Redesigning a nanobody against a DUF982 protein

The target was a DUF982 domain-containing protein from the Rhizobium/Agrobacterium group.

Target sequence: MPLNDVPWTLPVRIRLQCGLERTFTGAYDALDFLENEWPLRHGKRHERAVKTCRGVLNGIIPSTVAREAFVAACLEAGMPSVLAPWKGKPKTHPARPARLVAH

Starting nanobody, numbered sequentially along the chain: QVQLQESGGGLVQAGGSLRLSCAVSGSVFSRLRIDWYRQAPGKQRELVASLQSRGIADYADSVKGRFTITRDNAKNTVYLQMNSLKPEDTAVYYCHAVERIDPLYGRRQDYWGQGTQVTVSS

Modelled complex:
């Protein structure tokens, strides 16, 4: 059966423990990271992220559920999400700086 | 079985450019994540650039703005364009591919090229 790897409307950019920022666009890439590149022991949020990402690829879980679970697992492991640098033009309000926004 | 062949390395003066190529065979190229790593003598191997199957590229801070990773699906080839080269970029550059053999429950398979030397003279 083909994988249901629907891209997230907003990609997730994670600051890894080595300092590199890495962009995840959907459950396929997130699941690979969770299973093969995870830097810590597998906690409960890690388990939920794995299960929900698999559920998305199987077509039984909405992609937004896996996105939220992935962000939570990364945060639990000390890898907070950051906003990707915007390459489009700003449209309206200047955004107030957030503590998790990349420079 | 995935096989990777790097090319394009060489000696270049600081400020110059090189384009590395990684030809990929033996798998569905469009589903692979392709990375470039480098290893300088006496240092650990480091991730330089990563190109996801959906075309998103990420770069190490030390190369942002100077290096660009792209793919050509028709040629099953990934490129690393290296501009404004510095002596600190001197290293063996390795192409790395990731394939999930069982995308739901299996472990991934990692493939490595043999490496290509890049030397940047001051």
């Amino acid at each position: 059966m083909p994988l249901n790897d629907v891209p997230w409307t907003l990609p997730v950019r994670i600051r890894l423990q080595c300092g590199l920022e890495r962009t995840f666009t959907g459950a396929y890439d997130a699941l690979d990271f969770l299973e093969n590149e995870w830097p810590l022991r597998h906690g409960k949020r890690h388990e939920r992220a794995v299960k929900t990402c698999r559920g998305v690829l199987n077509g039984i879980i909405p992609s937004t559920v896996a996105r939220e679970a992935f962000v939570a697992a990364c945060l639990e492991a000390g890898m907070p999400s950051v906003l990707a640098p915007w390459k489009g033009k700003p449209k309206t309000h200047p955004a107030r700086p957030a503590r998790l926004v990349a420079h | 079985q995935v096989q990777l062949q790097e090319s394009g390395g060489g000696l270049v003066q600081a400020g110059g450019s090189l384009r590395l190529s990684c030809a990929v065979s033996g798998s569905v190229f469009s589903r692979l994540r392709i990375d470039w790593y480098r290893q300088a003598p006496g240092k650990q191997r480091e991730l330089v650039a990563s190109l996801q199957s959906r075309g998103i590229a990420d770069y190490a801070d030390s190369v942002k703005g100077r290096f660009t990773i792209t793919r050509d699906n028709a040629k099953n080839t990934v490129y690393l364009q290296m501009n404004s080269l510095k002596p600190e970029d001197t290293a063996v550059y390795y192409c790395h591919a990731v394939e999930r053999i069982d995308p739901l429950y299996g472990r991934r398979q990692d493939y490595w090229g043999q490496g290509t030397q890049v030397t940047v003279s001051s």

All the structures and binding changes here were predicted by computer, and none was observed in an experiment.

The first design combined R31I in CDR1 with R54S in CDR2, and it ranked about level with the starting baseline. The binder's Arg31 had only grazed target Tyr28, but its Arg54 had made a salt bridge and a backbone hydrogen bond to target Asp5 and rested against Pro7. Neither replacement held a steady contact, and the pose shifted. Those arginine contacts may have been worth less than they looked, or the swaps may have offset each other. Neither was kept.

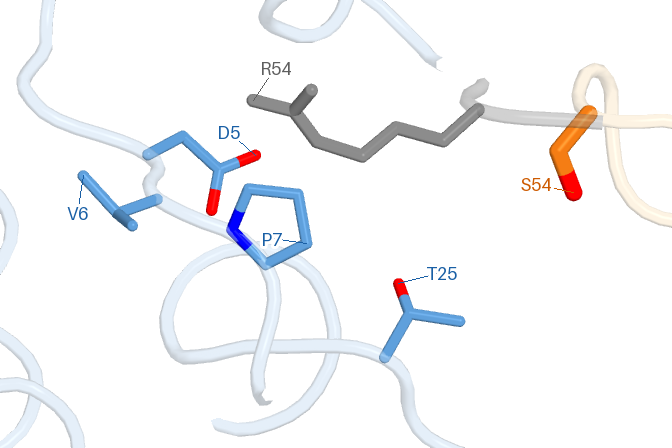
R54S near target Asp5, Val6, Pro7 and Thr25, with the old side chain gray, the new one orange and the target's residues blue. Here and below, any dashes link polar atoms that lie close in one sampled model; the text follows the consensus of the predictions, so the two can differ.

With R100I and G106A, both in CDR3, predicted binding was far stronger. Arg100 had lain against the target's Tyr28, Leu31 and Asp32, forming salt bridges with Asp32 and Glu35. Isoleucine gave up the charge but still packed against Tyr28 and Asp32. Where Gly106 had merely brushed target Glu35, alanine pressed against it and hydrogen-bonded to it through its own backbone. A compact hydrophobic side chain may suit the surface around Tyr28, and alanine may have steadied the loop, though the credit belongs to the pair. This became the baseline.

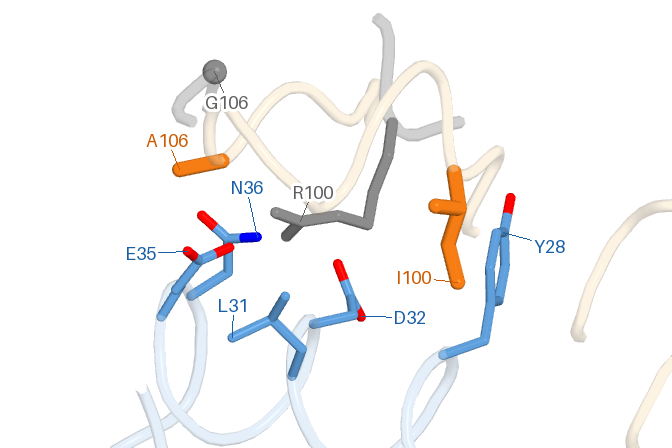
R100I and G106A beside target Tyr28, Leu31, Asp32, Glu35 and Asn36.

Next came P103W and A106N in CDR3, and the design ranked far lower. Pro103 had nestled against target Leu3, Tyr28 and Leu31, while Ala106 had sat on Glu35. The variant could not be placed reliably on the target, so there were no new contacts to read. Both side chains had grown, and crowding was a plausible cause.

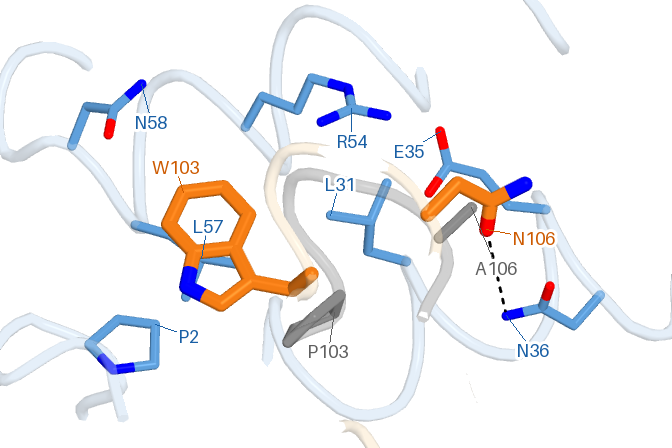
P103W and A106N with target Pro2, Leu31, Glu35, Asn36, Arg54, Leu57 and Asn58.

Q109E, further along CDR3, left predicted affinity essentially unchanged. Neither glutamine nor glutamate kept contact with the target, so the added charge apparently had nothing to act on. The baseline stayed.

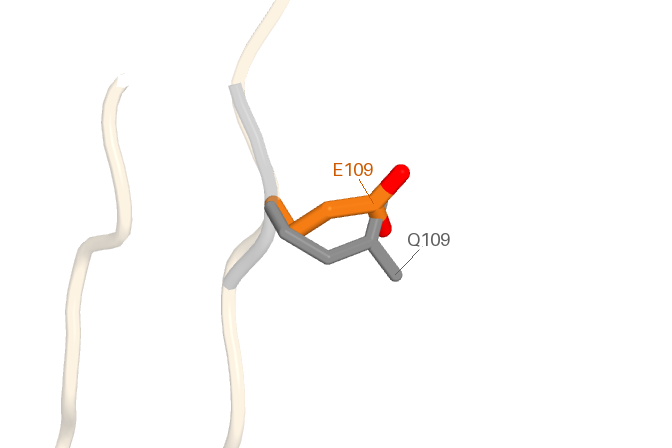
Q109E, with no target residue close enough to draw.

A design carrying Q52L in CDR2 and A106Q in CDR3 was predicted to bind much worse. Gln52 had hydrogen-bonded to the backbone of target Thr23, in a strand, which a leucine side chain cannot do. Glutamine also put a long side chain where alanine had fitted against target Glu35. No dependable pose emerged, and either swap could have been responsible.

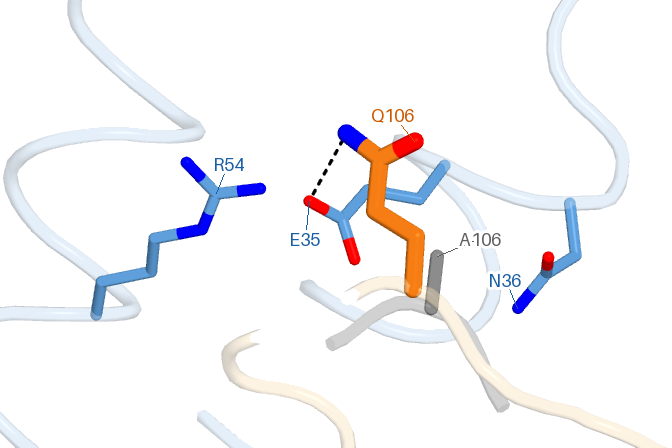
A106Q near target Glu35, Asn36 and Arg54.

When D58N in CDR2 was paired with L104P in CDR3, predicted affinity fell steeply. Asp58 had formed a salt bridge with target Arg13 and hydrogen bonds with Thr23, and Leu104 had lain across the target's Leu3, Arg54, Leu57 and Asn58. Asparagine removed the charge, while proline shortened a hydrophobic side chain and constrained the loop. With both sites altered and the binding mode left uncertain, the costs could not be separated.

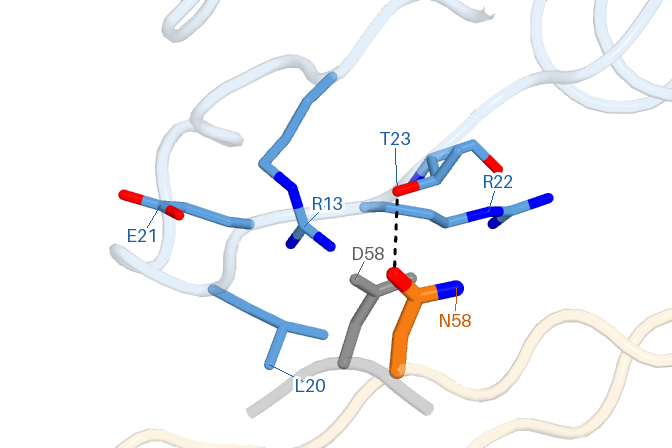
D58N among target Arg13, Leu20, Glu21, Arg22 and Thr23.

D58Y with R108E was expected to be a much weaker binder. Tyrosine replaced the small acid on the target's strand with a bulky ring. In CDR3, Arg108 had formed salt bridges with target Asp32 and Glu37 and leaned on Asn36, so glutamate would probably be repelled there. That remained an inference, since no trustworthy complex was found.

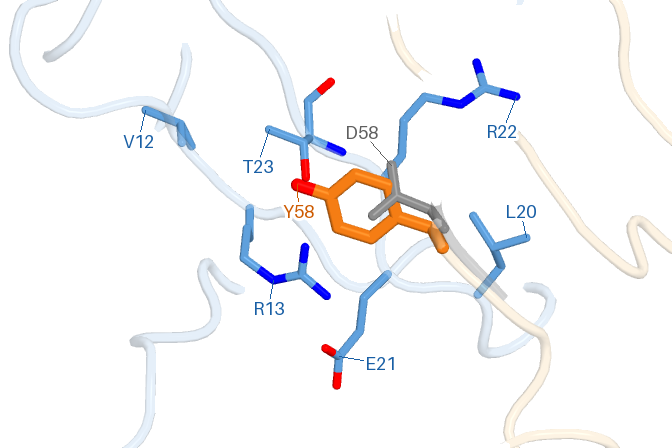
D58Y laid onto the earlier design's pose, with target Val12, Arg13, Leu20, Glu21, Arg22 and Thr23.

The next design took I56F and Y59G in CDR2 together with R108F, and it ranked far below the baseline. Ile56 had rested on target Thr23, while Tyr59 had only skimmed Leu20 and Glu21. Phenylalanine could not reproduce the salt bridges of Arg108, which made that swap a suspect, but the extra bulk at 56 or the flexibility at 59 might also have mattered. The variant settled into no convincing pose.

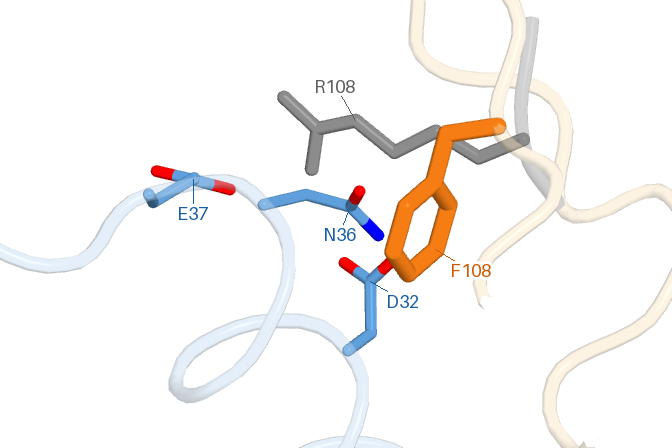
R108F laid onto the earlier design's pose, facing target Asp32, Asn36 and Glu37.

For R33K in CDR1 with V98S in CDR3, predicted binding was much weaker. Arg33 had reached target Glu37 in a salt bridge while sitting near the like-charged Arg22. Lysine kept that unfavorable neighbor and lost the bridge, and Ser98 lost the faint touch valine had made on target Asp32. The binder's Arg54 picked up contacts with target Asp5 and Pro7, to no avail. Position 33 may need the reach and broad tip of arginine, although the second swap clouded that reading.

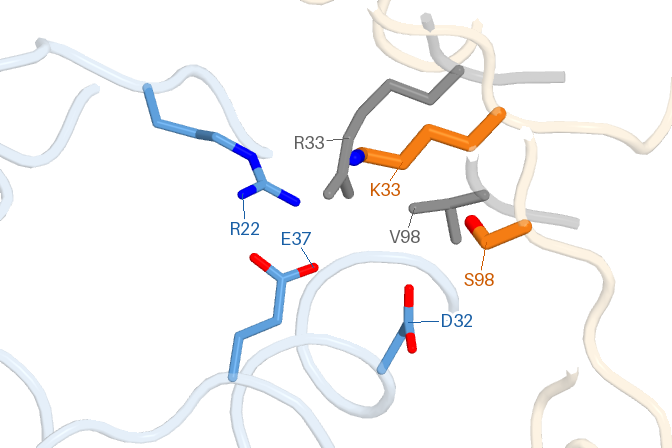
R33K and V98S near target Arg22, Asp32 and Glu37.

R33W was then tried alone, and predicted affinity dropped sharply. No reliable pose remained, and this time the loss belonged to one position. Tryptophan cannot form a salt bridge with target Glu37, and its rigid rings probably fitted poorly among the charged residues there.

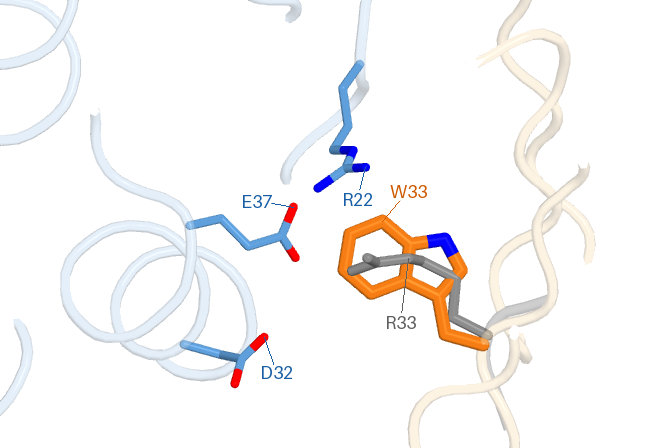
R33W laid onto the earlier design's pose, with target Arg22, Asp32 and Glu37.

A106V, also a single swap, was predicted to bind far worse. Alanine had held its backbone within hydrogen-bonding distance of target Glu35, whereas the valine variant could not be docked with any certainty. Valine is only a little larger, but it branches close to the backbone. This suggested a tight space, in keeping with the designs that had carried asparagine or glutamine here.

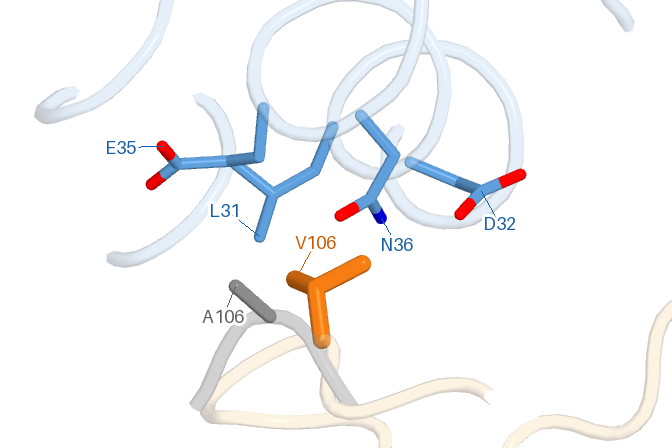
A106V beside target Leu31, Asp32, Glu35 and Asn36.

R31I returned on its own, and the design ranked higher. Neither arginine nor isoleucine at this position had a lasting contact with the target, so the contacts offered no direct explanation. Nearby Arg33 did begin to pack against target Arg22, perhaps through a small adjustment of CDR1. The swap joined R100I and G106A in the baseline.

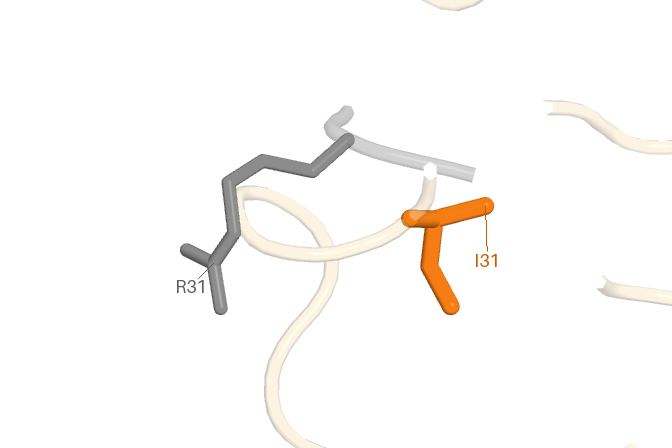
R31I, with no target residue near enough to be shown.

With R54L in CDR2, predicted binding hardly moved. The binder's Arg54 was by now only brushing target Pro7 and Thr25. Leucine found target His93 instead, while in CDR3 Tyr105 lost its contact with the target's own Arg54. Position 54 of the binder appeared to be tolerant, and the swap was not kept.

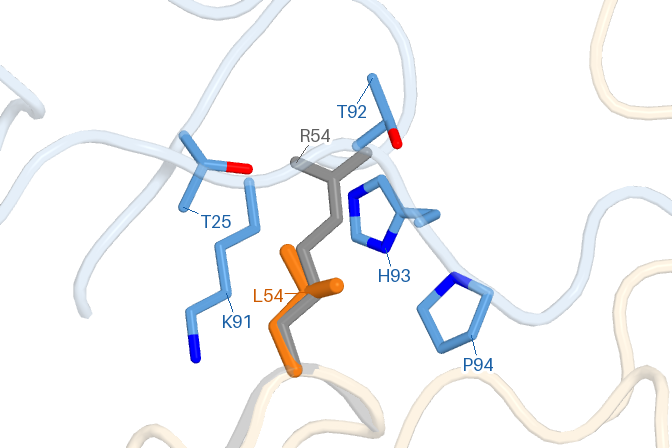
R54L with target Thr25, Lys91, Thr92, His93 and Pro94, the old binder laid onto the new pose.

L32I in CDR1 was expected to be a weaker binder. Leu32 had touched both Tyr28 and Asp32 of the target, but isoleucine kept only Tyr28, and the binder's Arg33 no longer packed on target Arg22. These two side chains are equal in size and similarly hydrophobic, so the position of the branch probably made the difference.

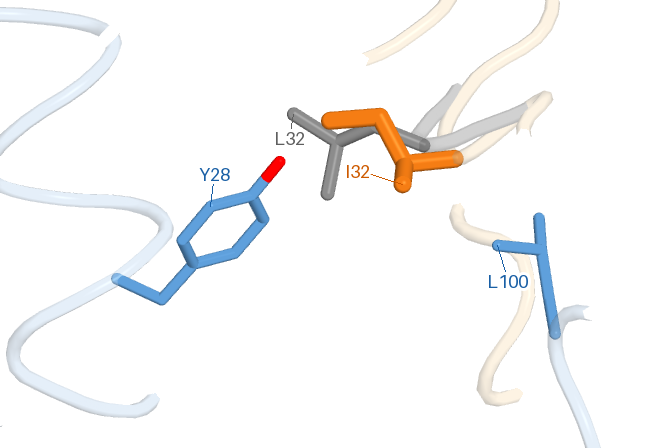
L32I near target Tyr28 and Leu100, the old binder laid onto the new pose.

Three CDR3 swaps followed, I100R, I101V and A106G, and predicted affinity fell a long way. The pose shifted, and the restored Arg100 stayed on target Tyr28 but paired with Asp5 instead of packing on Asp32. Val101 gained a backbone hydrogen bond to Tyr28, where isoleucine had made no steady contact. Ala106 had been touching target Leu31 and Glu35 and hydrogen-bonding to Asn36, and glycine lost all of this. The binder's Leu104 also came away from target Leu57. The result supported Ile100 and Ala106 as a pair, without ranking one above the other.

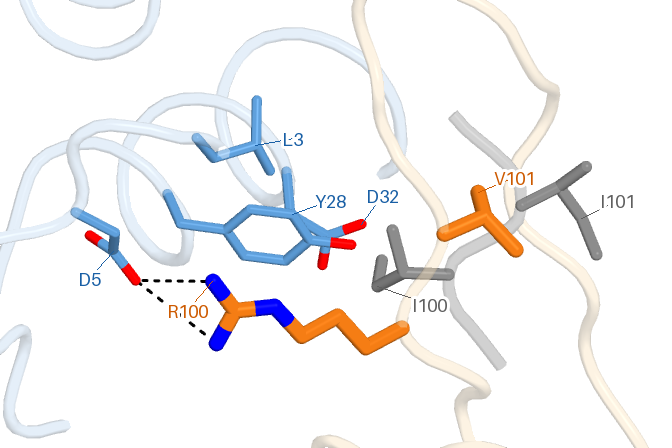
I100R and I101V with target Leu3, Asp5, Tyr28 and Asp32.

L32H with R33W ranked much lower than the baseline. Histidine put a polar ring where leucine had packed on target Tyr28 and Asp32, and tryptophan removed the charge that had paired with Glu37. No credible pose was obtained. Since R33W alone had done the same, this said little about histidine.

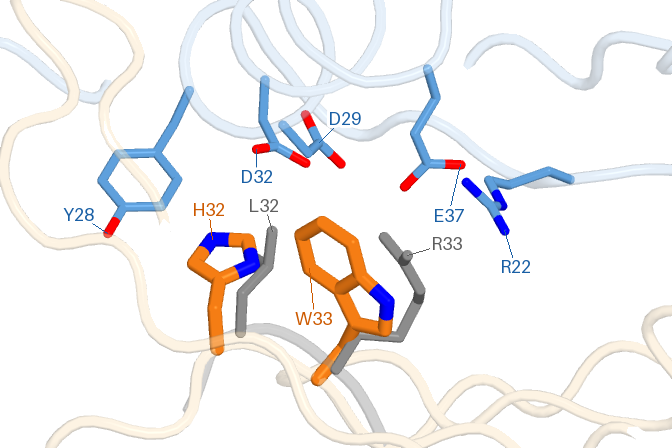
R33W and L32H laid onto the earlier design's pose, with target Arg22, Tyr28, Asp29, Asp32 and Glu37.

A design with L32H, R33Y and R108L was predicted to bind far worse. Besides replacing the leucine on target Tyr28, it removed both Arg33 and Arg108, the binder's partners for the acidic patch at target Asp32 and Glu37. Its placement was uncertain, and the lost charge pairing was a likely contributor, though no swap was isolated.

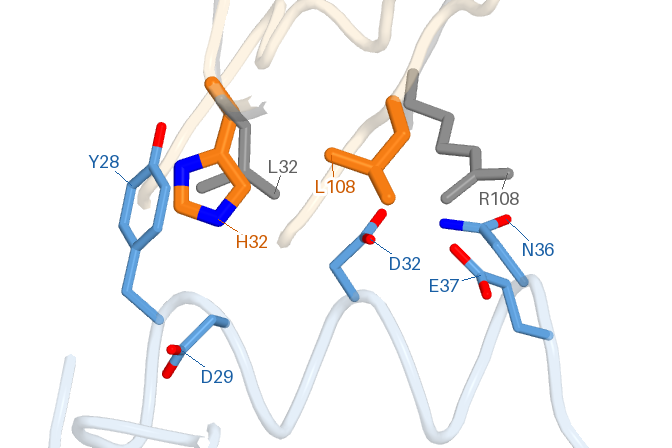
R108L and L32H laid onto the earlier design's pose, with target Tyr28, Asp29, Asp32, Asn36 and Glu37.

Combining V28T in CDR1 with R54S and Y59S in CDR2 made predicted binding stronger. Position 28 stayed clear of the target, Ser54 gave up arginine's glancing contacts, and Ser59 lightly touched target Gly19 and Leu20 where tyrosine had skimmed Leu20 and Glu21. The larger changes came as the pose shifted. The binder's Ser50 met target Leu20, and Asp58 traded its salt bridge with Arg13 for a hydrogen bond to the backbone of Glu21, despite their like charges. Lys64 in the framework also moved away from the positive target Arg13. Smaller side chains may have let CDR2 reseat on the strand, but no single swap could be credited. All three were kept.

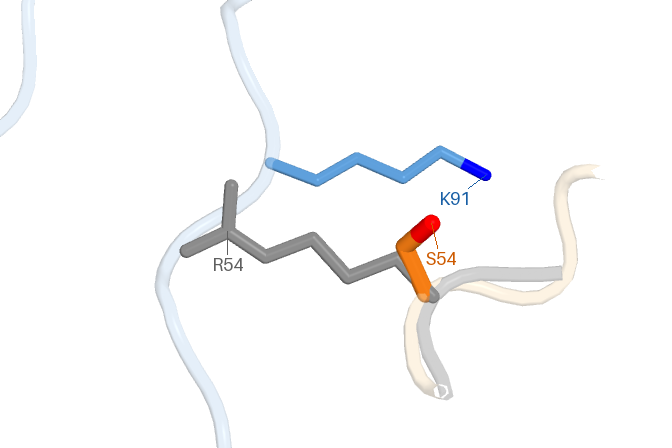
R54S near target Lys91, the old binder laid onto the new pose.

That design was the best of the run, carrying V28T, R31I, R54S, Y59S, R100I and G106A. It ranked far higher than the starting nanobody, and its interface was predicted with confidence.

Final sequence: QVQLQESGGGLVQAGGSLRLSCAVSGSTFSILRIDWYRQAPGKQRELVASLQSSGIADSADSVKGRFTITRDNAKNTVYLQMNSLKPEDTAVYYCHAVEIIDPLYARRQDYWGQGTQVTVSS

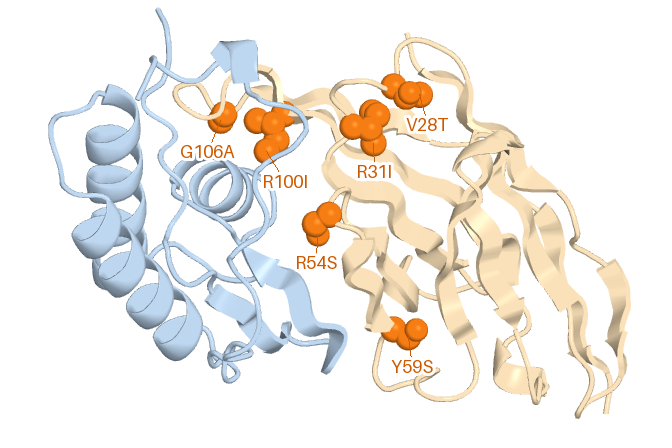
The whole final complex, with the target pale blue, the binder pale orange and the side chains that differ from the start as orange spheres.

So what did this target want from a binder? On its helical face, the predictions favored a close-fitting, largely hydrophobic CDR3: Ile100 against target Tyr28 and Asp32, Pro103 and Leu104 around target Leu3, Leu31 and Leu57, and a small alanine at 106 against Glu35. In CDR1, they preferred leucine to isoleucine at 32, and isoleucine to arginine at 31. They also favored keeping Arg33 and Arg108 opposite the acidic patch at target Asp32 and Glu37, although Arg108 was never changed alone.

Along the target's strand, the best model used the binder's Gln52 and Asp58 for hydrogen bonds to the target backbone, Leu47, Ser50 and Ile56 for packing, and framework Asp61 for a salt bridge with target Arg15. Binder positions 54 and 109 seemed to have room for variation. The predictions argued against anything larger than alanine at 106, replacing the arginines at the acidic patch, and assuming that every salt bridge must be saved, since both the largest predicted gain and the final one came with the loss of charge pairs.